# Reading the interface of a minibinder for malate dehydrogenase

The target is malate dehydrogenase from Sorangium cellulosum, and the binder is a 70-residue miniprotein. Every structure and binding outcome here comes from computation, with no experimental measurement behind it.

Target sequence: MANRRKIALIGAGNIGGELAALIARKELGDVVLFDIPQKTDFAKGKALDLEQNGAVLGYDASIKGTSSWADCAGADVLIVTAGIPRKPGQSRDDLVATNLPIIRSVADGAKEHCPNALVIVISNPIDAMVYEFKRRTGFPRERVLGMAGVLDSARFQLFLAREANVSVKDVRAMVLGGHGDDMVPIPSACTINGVRATELISKEKLDALIARTRKGGGEIVQLMGTSAYYAPASSAVAMAESYLLDQKRLLPVAAYLDGEYGYKDIFMGVPVILGGKGIEKIVELPLTAEEKEMLAKSAKSVQGITDVVKASS

Starting binder: RRKLSPADKAIFDEAKAAFKRGDEDEYLRLMQQIASRNGLPPLSEDQQEVLLWAMLGNGMSTDEVAPFLS

The two are predicted to dock like this:
């Protein structure tokens, strides 16, 4: 290949480090691992360690730790993990207020240095941060995504697989709507190797798995004392890979809606075909009456946090 | 809703200049000075991180910073 792809990772914490490791292992492109100046040496250390790992695992990678936006210039993909984690007792609105200055700074840097990038926002609350990112940059909706539904679906897939005593490889699940408590698992779209999950698992058990899925991130925080980073990183890399390699995967991502599902001017988790042009299609699933009702409740909640963002400036 | 006093705004402008020349320690010291003048406790590590991220782009406006420091 005469032209190497460039992936800028904004935030060198746990998710950023895992993103860099996965991207390097898959040889998806050159990596820039970006953080604040006080963390430049930390980012450089991670970068060097991951380049050395290539000698052990058999990959070639170029990874640069930096705090300079100039080093991100011309990135094909920008994955944003920068943000302060939610604290016990902190409201969703308080977290928005905390992270808005960070996402605005990143949006400004991206607009100036990476104007053609596909952007994947992981920073929480994802639904609010991705909205502000799009609003601040003016980037087209095809190139601004939130990472949510891939992760939430993967959590549901694991629980379905355990309940049915099968491999996760045979389970397909779909989780739409807002991220976290606002998520909407779609049982009618879940299958185990083509068999509907609703035919293999009782409604009572399925409802319990849905409830556990809604708590999935919180369960990990309670156990580890910190947020998950393996599955969140893998989810974002799946999105980036689908774009970089024109895979046209059908993935649930937070996408800007302009009439789809009956909603406008919000980001929500919906299934998209993600290819070389970014979001190439938003797929409107047939939903049961119960699922439509839950999606409407989710959309109302997401509208609420979106309104907080819009009022803050 | 509070705005920075003229004295606090002058300190904020000095803090922005410190960050622009690469003196992030002086930037944080001056931001802490504004917080202290307004009766706030020492800035936590998380608050310091927010302020550092915010300045890496085009910087925060006076209106954007005031809620953190007053």
């Amino acid at each position: 290949m005469a032209n190497r792809r460039k992936i800028a990772l904004i935030g060198a914490g746990n998710i950023g480090g895992e993103l860099a490791a996965l991207i390097a292992r898959k040889e998806l492109g050159d990596v820039v691992l970006f953080d604040i100046p006080q963390k430049t040496d930390f980012a450089k250390g991670k970068a060097l360690d991951l380049e050395q790992n290539g000698a052990v695992l058999g990959y070639d990678a170029s990874i640069k730790g930096t705090s300079s936006w100039a080093d991100c210039a011309g990135a094909d993909v920008l994955i944003v993990t920068a943000g302060i984690p939610r604290k016990p007792g902190q409201s969703r609105d308080d977290l928005v207020a905390t992270n808005l200055p960070i996402i605005r700074s990143v949006a400004d840097g991206a607009k100036e240095h990476c104007p053609n990038a596909l952007v994947i926002v992981i920073s929480n609350p994802i639904d609010a941060m991705v909205y502000e990112f799009k609003r601040r940059t003016g980037f087209p909706r095809e190139r601004v995504l939130g990472m949510a539904g891939v992760l939430d679906s993967a959590r549901f897939q694991l629980f379905l697989a355990r309940e049915a005593n099968v491999s996760v490889k045979d389970v397909r699940a779909m989780v739409l709507g807002g991220h976290g408590d606002d998520m909407v698992p779609i049982p009618s779209a879940c299958t185990i190797n083509g068999v509907r999950a609703t035919e293999l698992i009782s409604k009572e058990k399925l409802d319990a798995l849905i409830a556990r899925t809604r708590k999935g991130g919180g369960e990990i925080v309670q156990l580890m004392g910190t947020s998950a980073y393996y599955a969140p990183a893998s989810s974002a890399v799946a999105m980036a890979e689908s774009y970089l390699l024109d895979q046209k995967r059908l993935l649930p991502v937070a996408a800007y809606l302009d009439g789809e599902y009956g909603y406008k001017d919000i980001f929500m988790g919906v299934p998209v075909i993600l290819g070389g042009k970014g979001i190439e299609k938003i797929v409107e699933l047939p939903l049961t009456a119960e699922e439509k009702e839950m999606l409407a409740k989710s959309a109302k909640s997401v509208q609420g946090i979106t309104d907080v963002v819009k009022a803050s400036s | 809703r509070r705005k920075l006093s003229p004295a606090d705004k002058a300190i904020f402008d000095e803090a922005k200049a410190a960050f622009k020349r690469g003196d992030e320690d002086e930037y944080l010291r001056l931001m802490q000075q504004i917080a202290s003048r307004n009766g706030l406790p020492p800035l936590s590590e998380d608050q310091q991180e927010v302020l550092l991220w915010a300045m890496l782009g085009n910087g925060m406006s006076t209106d954007e910073v005031a809620p953190f420091l007053s």

The binder docks mainly through its third helix and the following loop. Its Val50, Leu52, Trp53 and Leu56 lie against a largely nonpolar patch that includes the target's Phe34, Ile36, Pro37, Ile84, Pro101 and Ile102. Binder Asp46, Glu49 and Glu64 form salt bridges with target Lys87, Lys39 and Arg136, respectively.

Each design is built on, and compared with, the best one so far, called the template. All changes are to the binder.

## Design 1

E24Q, D46S, L56W and E64D together weaken predicted affinity. Binder Ser46 keeps only a hydrogen bond to target Lys87, while Asp64 pairs with target Arg104 instead of Arg136. The bulky Trp56 reaches target Trp69 but leaves Phe34, and Gln24 still rests on target Pro37. Any of these shifts could contribute, and the starting design remains the template.

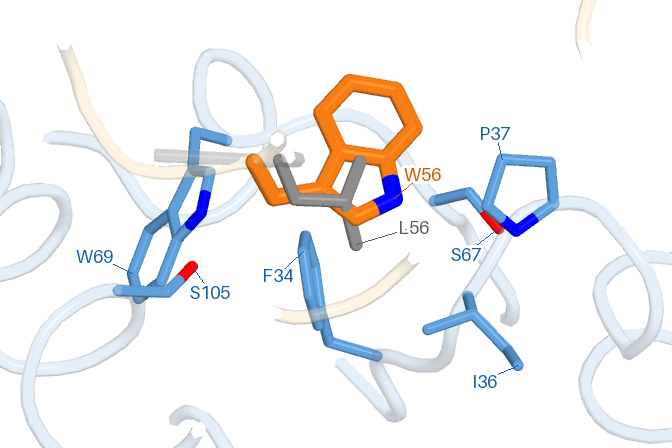
L56W is shown near target Phe34, Ile36, Pro37 and Trp69, with the old side chain gray, the new one orange and target residues blue. The close-ups each come from a single predicted structure, whose polar contacts are dashed; the text counts only contacts that most of the models share.

## Design 2

Owing to A54L and L56A, the modelled complex weakens greatly. Binder Leu54 touches only target Pro101, as alanine did. Ala56 makes a backbone hydrogen bond to target Trp69 but gives up packing on Phe34, Ile36 and Pro37, a plausible cost of so short a side chain. Binder Glu64 also ends up near the like-charged target Asp108.

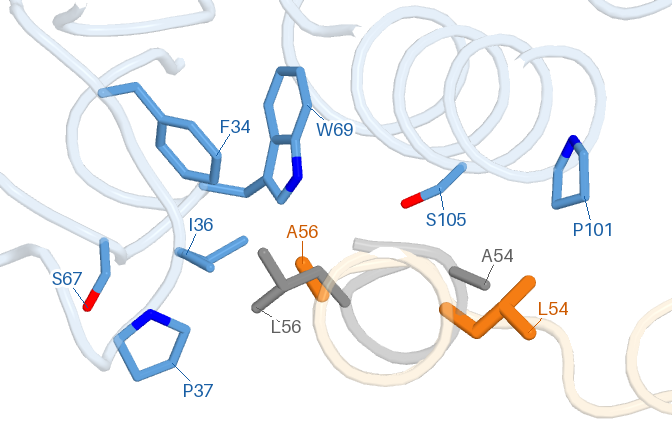
L56A and A54L are shown with target Phe34, Ile36, Pro37 and Pro101.

## Design 3

With D46K, W53M, E64L and F68V, the complex is predicted to be far more loosely bound. No reliable pose emerges, so only the old contacts offer clues. Binder Trp53 had spanned target Ile10, Phe34, Ile36, Ala82, Ile102 and Val106, which a slender methionine probably cannot do. Both acids that paired with target Lys87 and Arg136 are also gone.

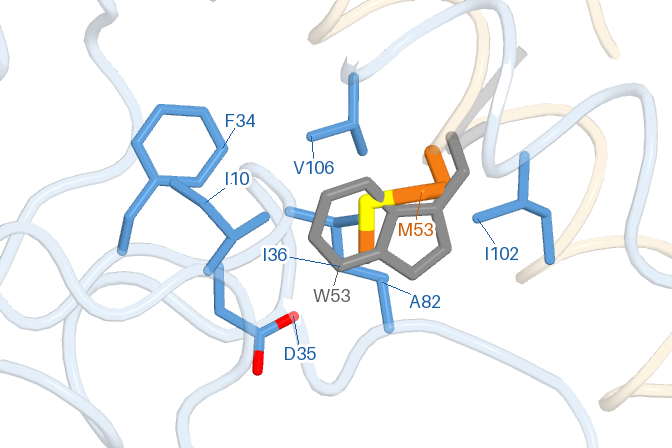
W53M is shown among target Ile10, Phe34, Ile36, Ala82, Ile102 and Val106.

## Design 4

The pair V50E and E64T is a large loss for predicted binding, and the binder cannot be placed with confidence. Its Val50 had nestled among target Ile84, Pro101 and Ile102, where burying a charge would probably be costly. Threonine at 64 also cannot form the salt bridge to target Arg136.

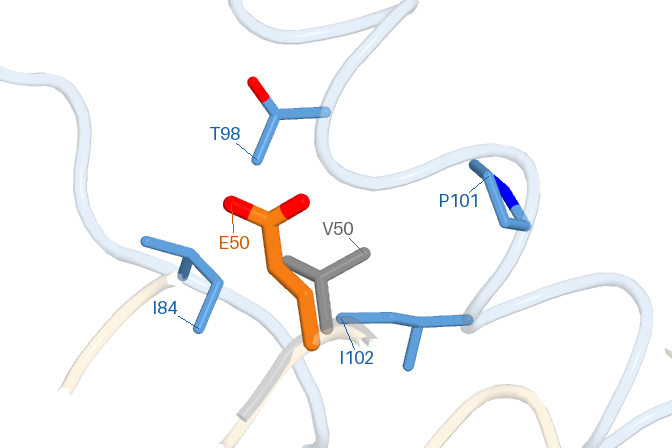
V50E is shown with target Ile84, Pro101 and Ile102.

## Design 5

Introducing E49D, L56F and E64M lowers the binder's predicted affinity. Its Asp49 still pairs with target Lys39 but packs on Ile36 instead of Ile84. Phe56 keeps leucine's partners and adds target Trp69, while Met64 trades the Arg136 salt bridge for a glancing touch on target Pro101. The lost charge pair may matter, though it is not tested alone.

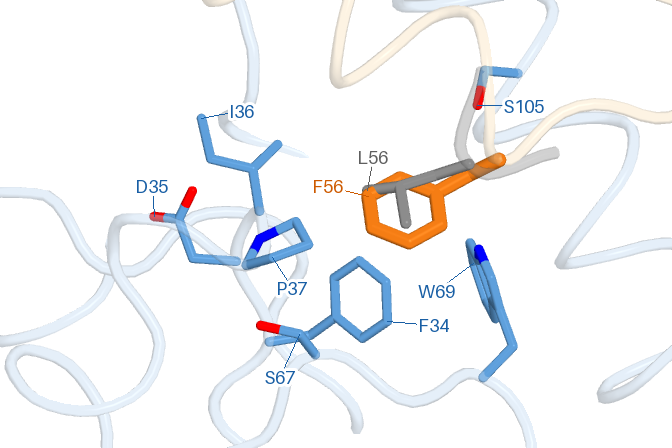
L56F is shown with target Phe34, Ile36, Pro37 and Trp69.

## Design 6

For the variant carrying V50Y, W53V and M60V, predicted binding falls far below the template's, with no dependable pose. Binder Met60 had only grazed target Pro101, so the other two changes are likelier causes. Tyrosine may crowd the space beside target Ile84 and Ile102, while valine would leave much of the tryptophan's pocket empty.

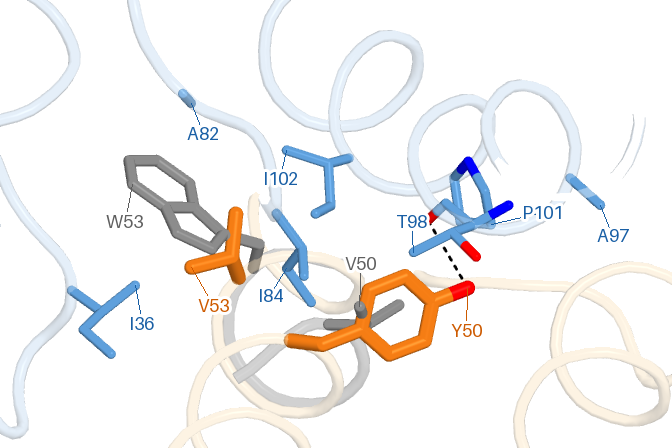
W53V and V50Y are shown near target Ile36, Ala82, Ile84, Pro101 and Ile102.

## Design 7

E24Y and E49I improve predicted affinity. Binder Tyr24 rests on target Pro37 as glutamate did, and aromatic rings often stack well against proline. Ile49 gives up the salt bridge to target Lys39 but packs on both Ile36 and Ile84. Better nonpolar packing at either position could explain the gain. Both changes enter the template.

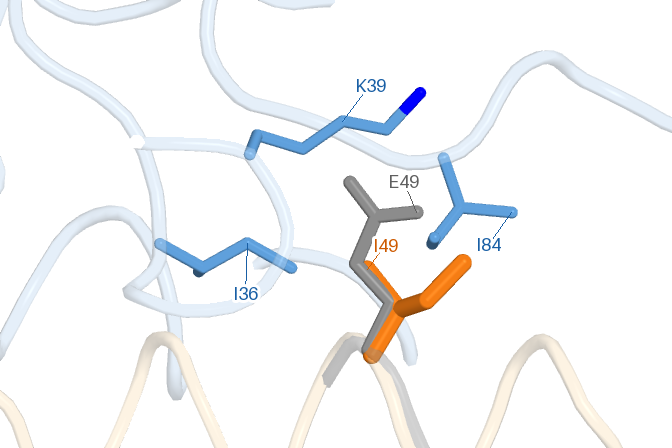
E49I is shown with target Ile36, Lys39 and Ile84.

## Design 8

Owing to A54I, L56F, E64K and F68Y, the complex is expected to weaken. Binder Ile54 finds nothing beyond target Pro101, which Tyr68 now only brushes. Phe56 lacks leucine's contact with target Phe34, and Lys64 cannot pair with the positive Arg136. Binder Trp53 also slips from target Gly11 and Asp35, so the cost may be spread over several sites.

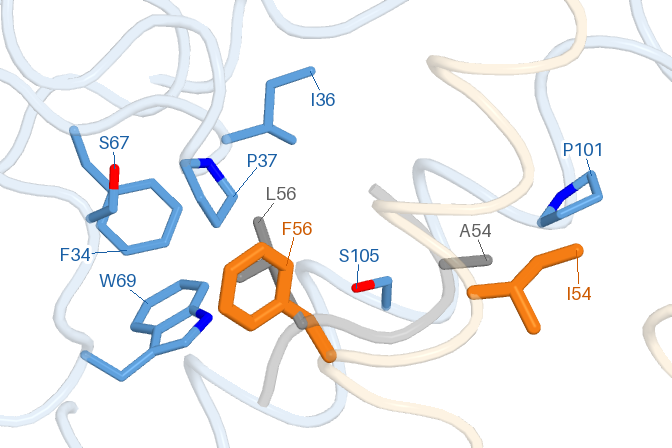
L56F and A54I are shown with target Phe34, Ile36, Pro37 and Pro101.

## Design 9

With D46E, I49L, A54N and L56A, the modelled complex seems much more loosely bound, and its pose is uncertain. The first two changes preserve their chemistry, while Asn54 brings a polar group to the position facing target Pro101. Ala56 is again a suspect, since it removes most of the side chain that covered target Phe34, Ile36 and Pro37.

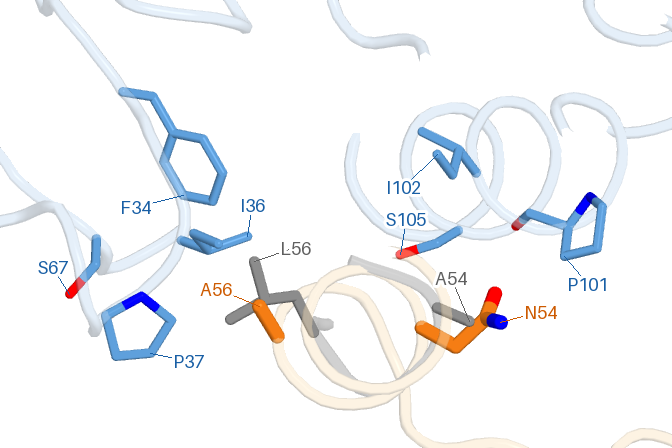
L56A and A54N are shown near target Phe34, Ile36, Pro37 and Pro101.

## Design 10

Combining Y24V, W53L and L56M is a major loss for predicted binding. Binder Leu53 keeps the backbone hydrogen bond to target Ser105 but packs only on Ile36 and Ile102, abandoning the rest of the pocket. That looks like the main cost. Val24 still meets target Pro37, and Met56 exchanges target Ile36 for Ser67.

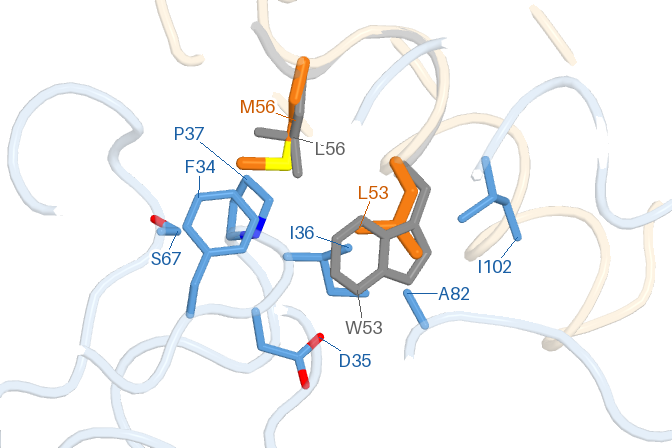
W53L and L56M are shown with target Phe34, Ile36, Pro37, Ser67 and Ile102.

## Design 11

Introducing D46F, E64V and F68E sharply lowers predicted affinity and leaves no trustworthy pose. The binder loses the acids that paired with target Lys87 and Arg136, and a charge replaces the ring that lay on target Pro101. Each change plausibly mismatches its surroundings, but their effects cannot be separated.

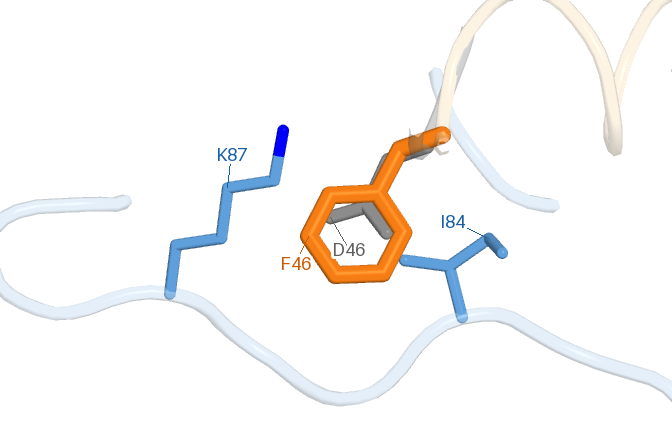
D46F is shown with target Ile84 and Lys87.

## Design 12

When I49E, A54S, L56M and L69I are examined together, the result is a predicted gain over the template. Binder Glu49 restores the salt bridge to target Lys39 and still packs on Ile36 and Ile84, despite the nearby negative Asp35. Flexible Met56 covers target Phe34, Ile36 and Pro37 and extends to Ser67.

Binder Ser54 just brushes target Ser105, Ile69 makes no lasting contact, and Met60 settles onto target Pro101. Positions 49 and 56 offer likely explanations, though neither is isolated. All four changes are carried forward.

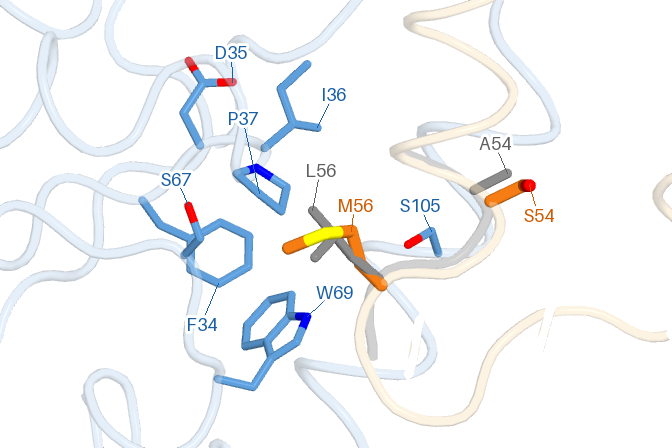
L56M and A54S are shown with target Phe34, Ile36, Pro37, Ser67 and Ser105.

## Design 13

Q33E and M56F greatly weaken predicted affinity. Binder position 33 has no stable target contact before or after. Phe56 touches target Trp69 instead of Ser67, and binder Asn58 loses its template hydrogen bond to target Glu112. The rigid ring may displace the loop, although the added charge at 33 could also act indirectly.

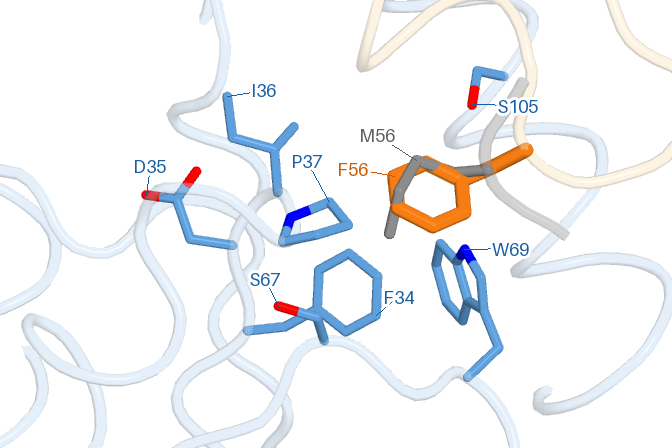
M56F is shown with target Phe34, Ile36, Pro37, Ser67 and Trp69.

## Design 14

Owing to A35R, T62A and F68M, the modelled complex strengthens. Binder positions 35 and 62 make no lasting target contact in either form. Met68 stays on target Pro101 but lacks the contact with Ala97 that Phe68 has in the template. The contacts do not explain this gain. The design becomes the template.

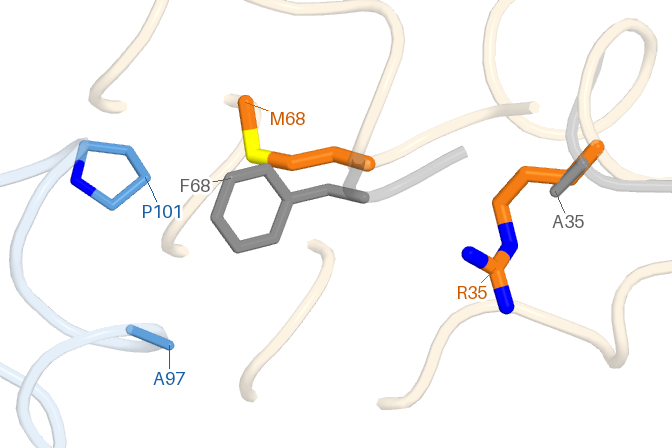
F68M and A35R are shown with target Ala97 and Pro101.

## Design 15

With R1S, M60A and M68I, the complex seems about as tightly bound in the prediction. Binder Ser1 loses a faint touch on target Ser313, Ala60 gives up packing on target Pro101, Arg104 and Ser105, and Ile68 only skims Pro101. Binder Trp53 regains target Gly11, while Glu49 leaves Ile36. The lost contacts appear dispensable or compensated, and the template is unchanged.

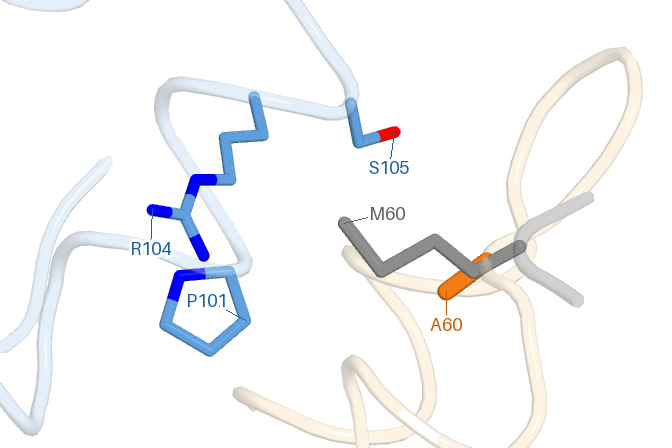
M60A is shown with target Pro101, Arg104 and Ser105.

## The resulting binder

Design 14 is the best overall, with a confidently modelled interface and predicted binding far better than the start. It carries E24Y, A35R, A54S, L56M, T62A, F68M and L69I, with position 49 back at glutamate.

Final binder: RRKLSPADKAIFDEAKAAFKRGDYDEYLRLMQQIRSRNGLPPLSEDQQEVLLWSMMGNGMSADEVAPMIS

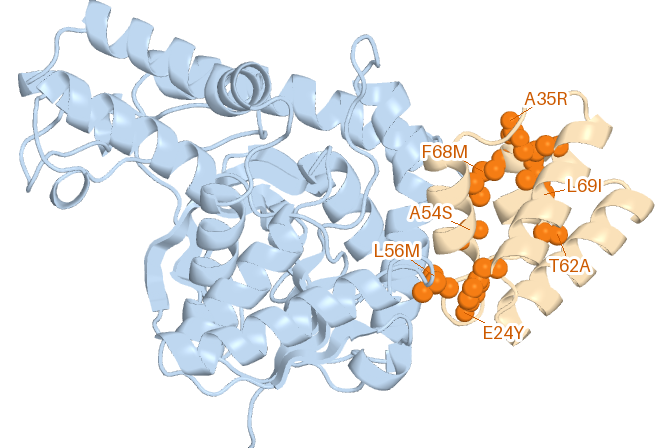
The whole final complex shows the target in pale blue, the binder in pale orange and side chains that differ from the start as orange spheres.

## What this target wants

The predictions favor a nonpolar center: binder Trp53 filling the pocket around target Ile10, Phe34, Ile36, Ala82, Ile102 and Val106, a compact Val50 against target Ile84, Pro101 and Ile102, and the untested Leu52 on target Ile36 and Gln38. At binder position 56, they favor methionine or leucine across target Phe34, Ile36 and Pro37.

Around that center, they favor binder Asp46 facing target Lys87, Glu64 facing Arg136 and Tyr24 on Pro37. Binder position 49 accepts glutamate or isoleucine, both able to pack on target Ile36 and Ile84. The better designs keep alanine or serine at binder position 54, while 60 and 68 appear more tolerant.

The models argue against shrinking binder Trp53, putting charge or bulk at 50, placing alanine or an aromatic ring at 56, and replacing the acids at 46 and 64. Because every design combines several changes, these preferences are inferred from patterns across designs.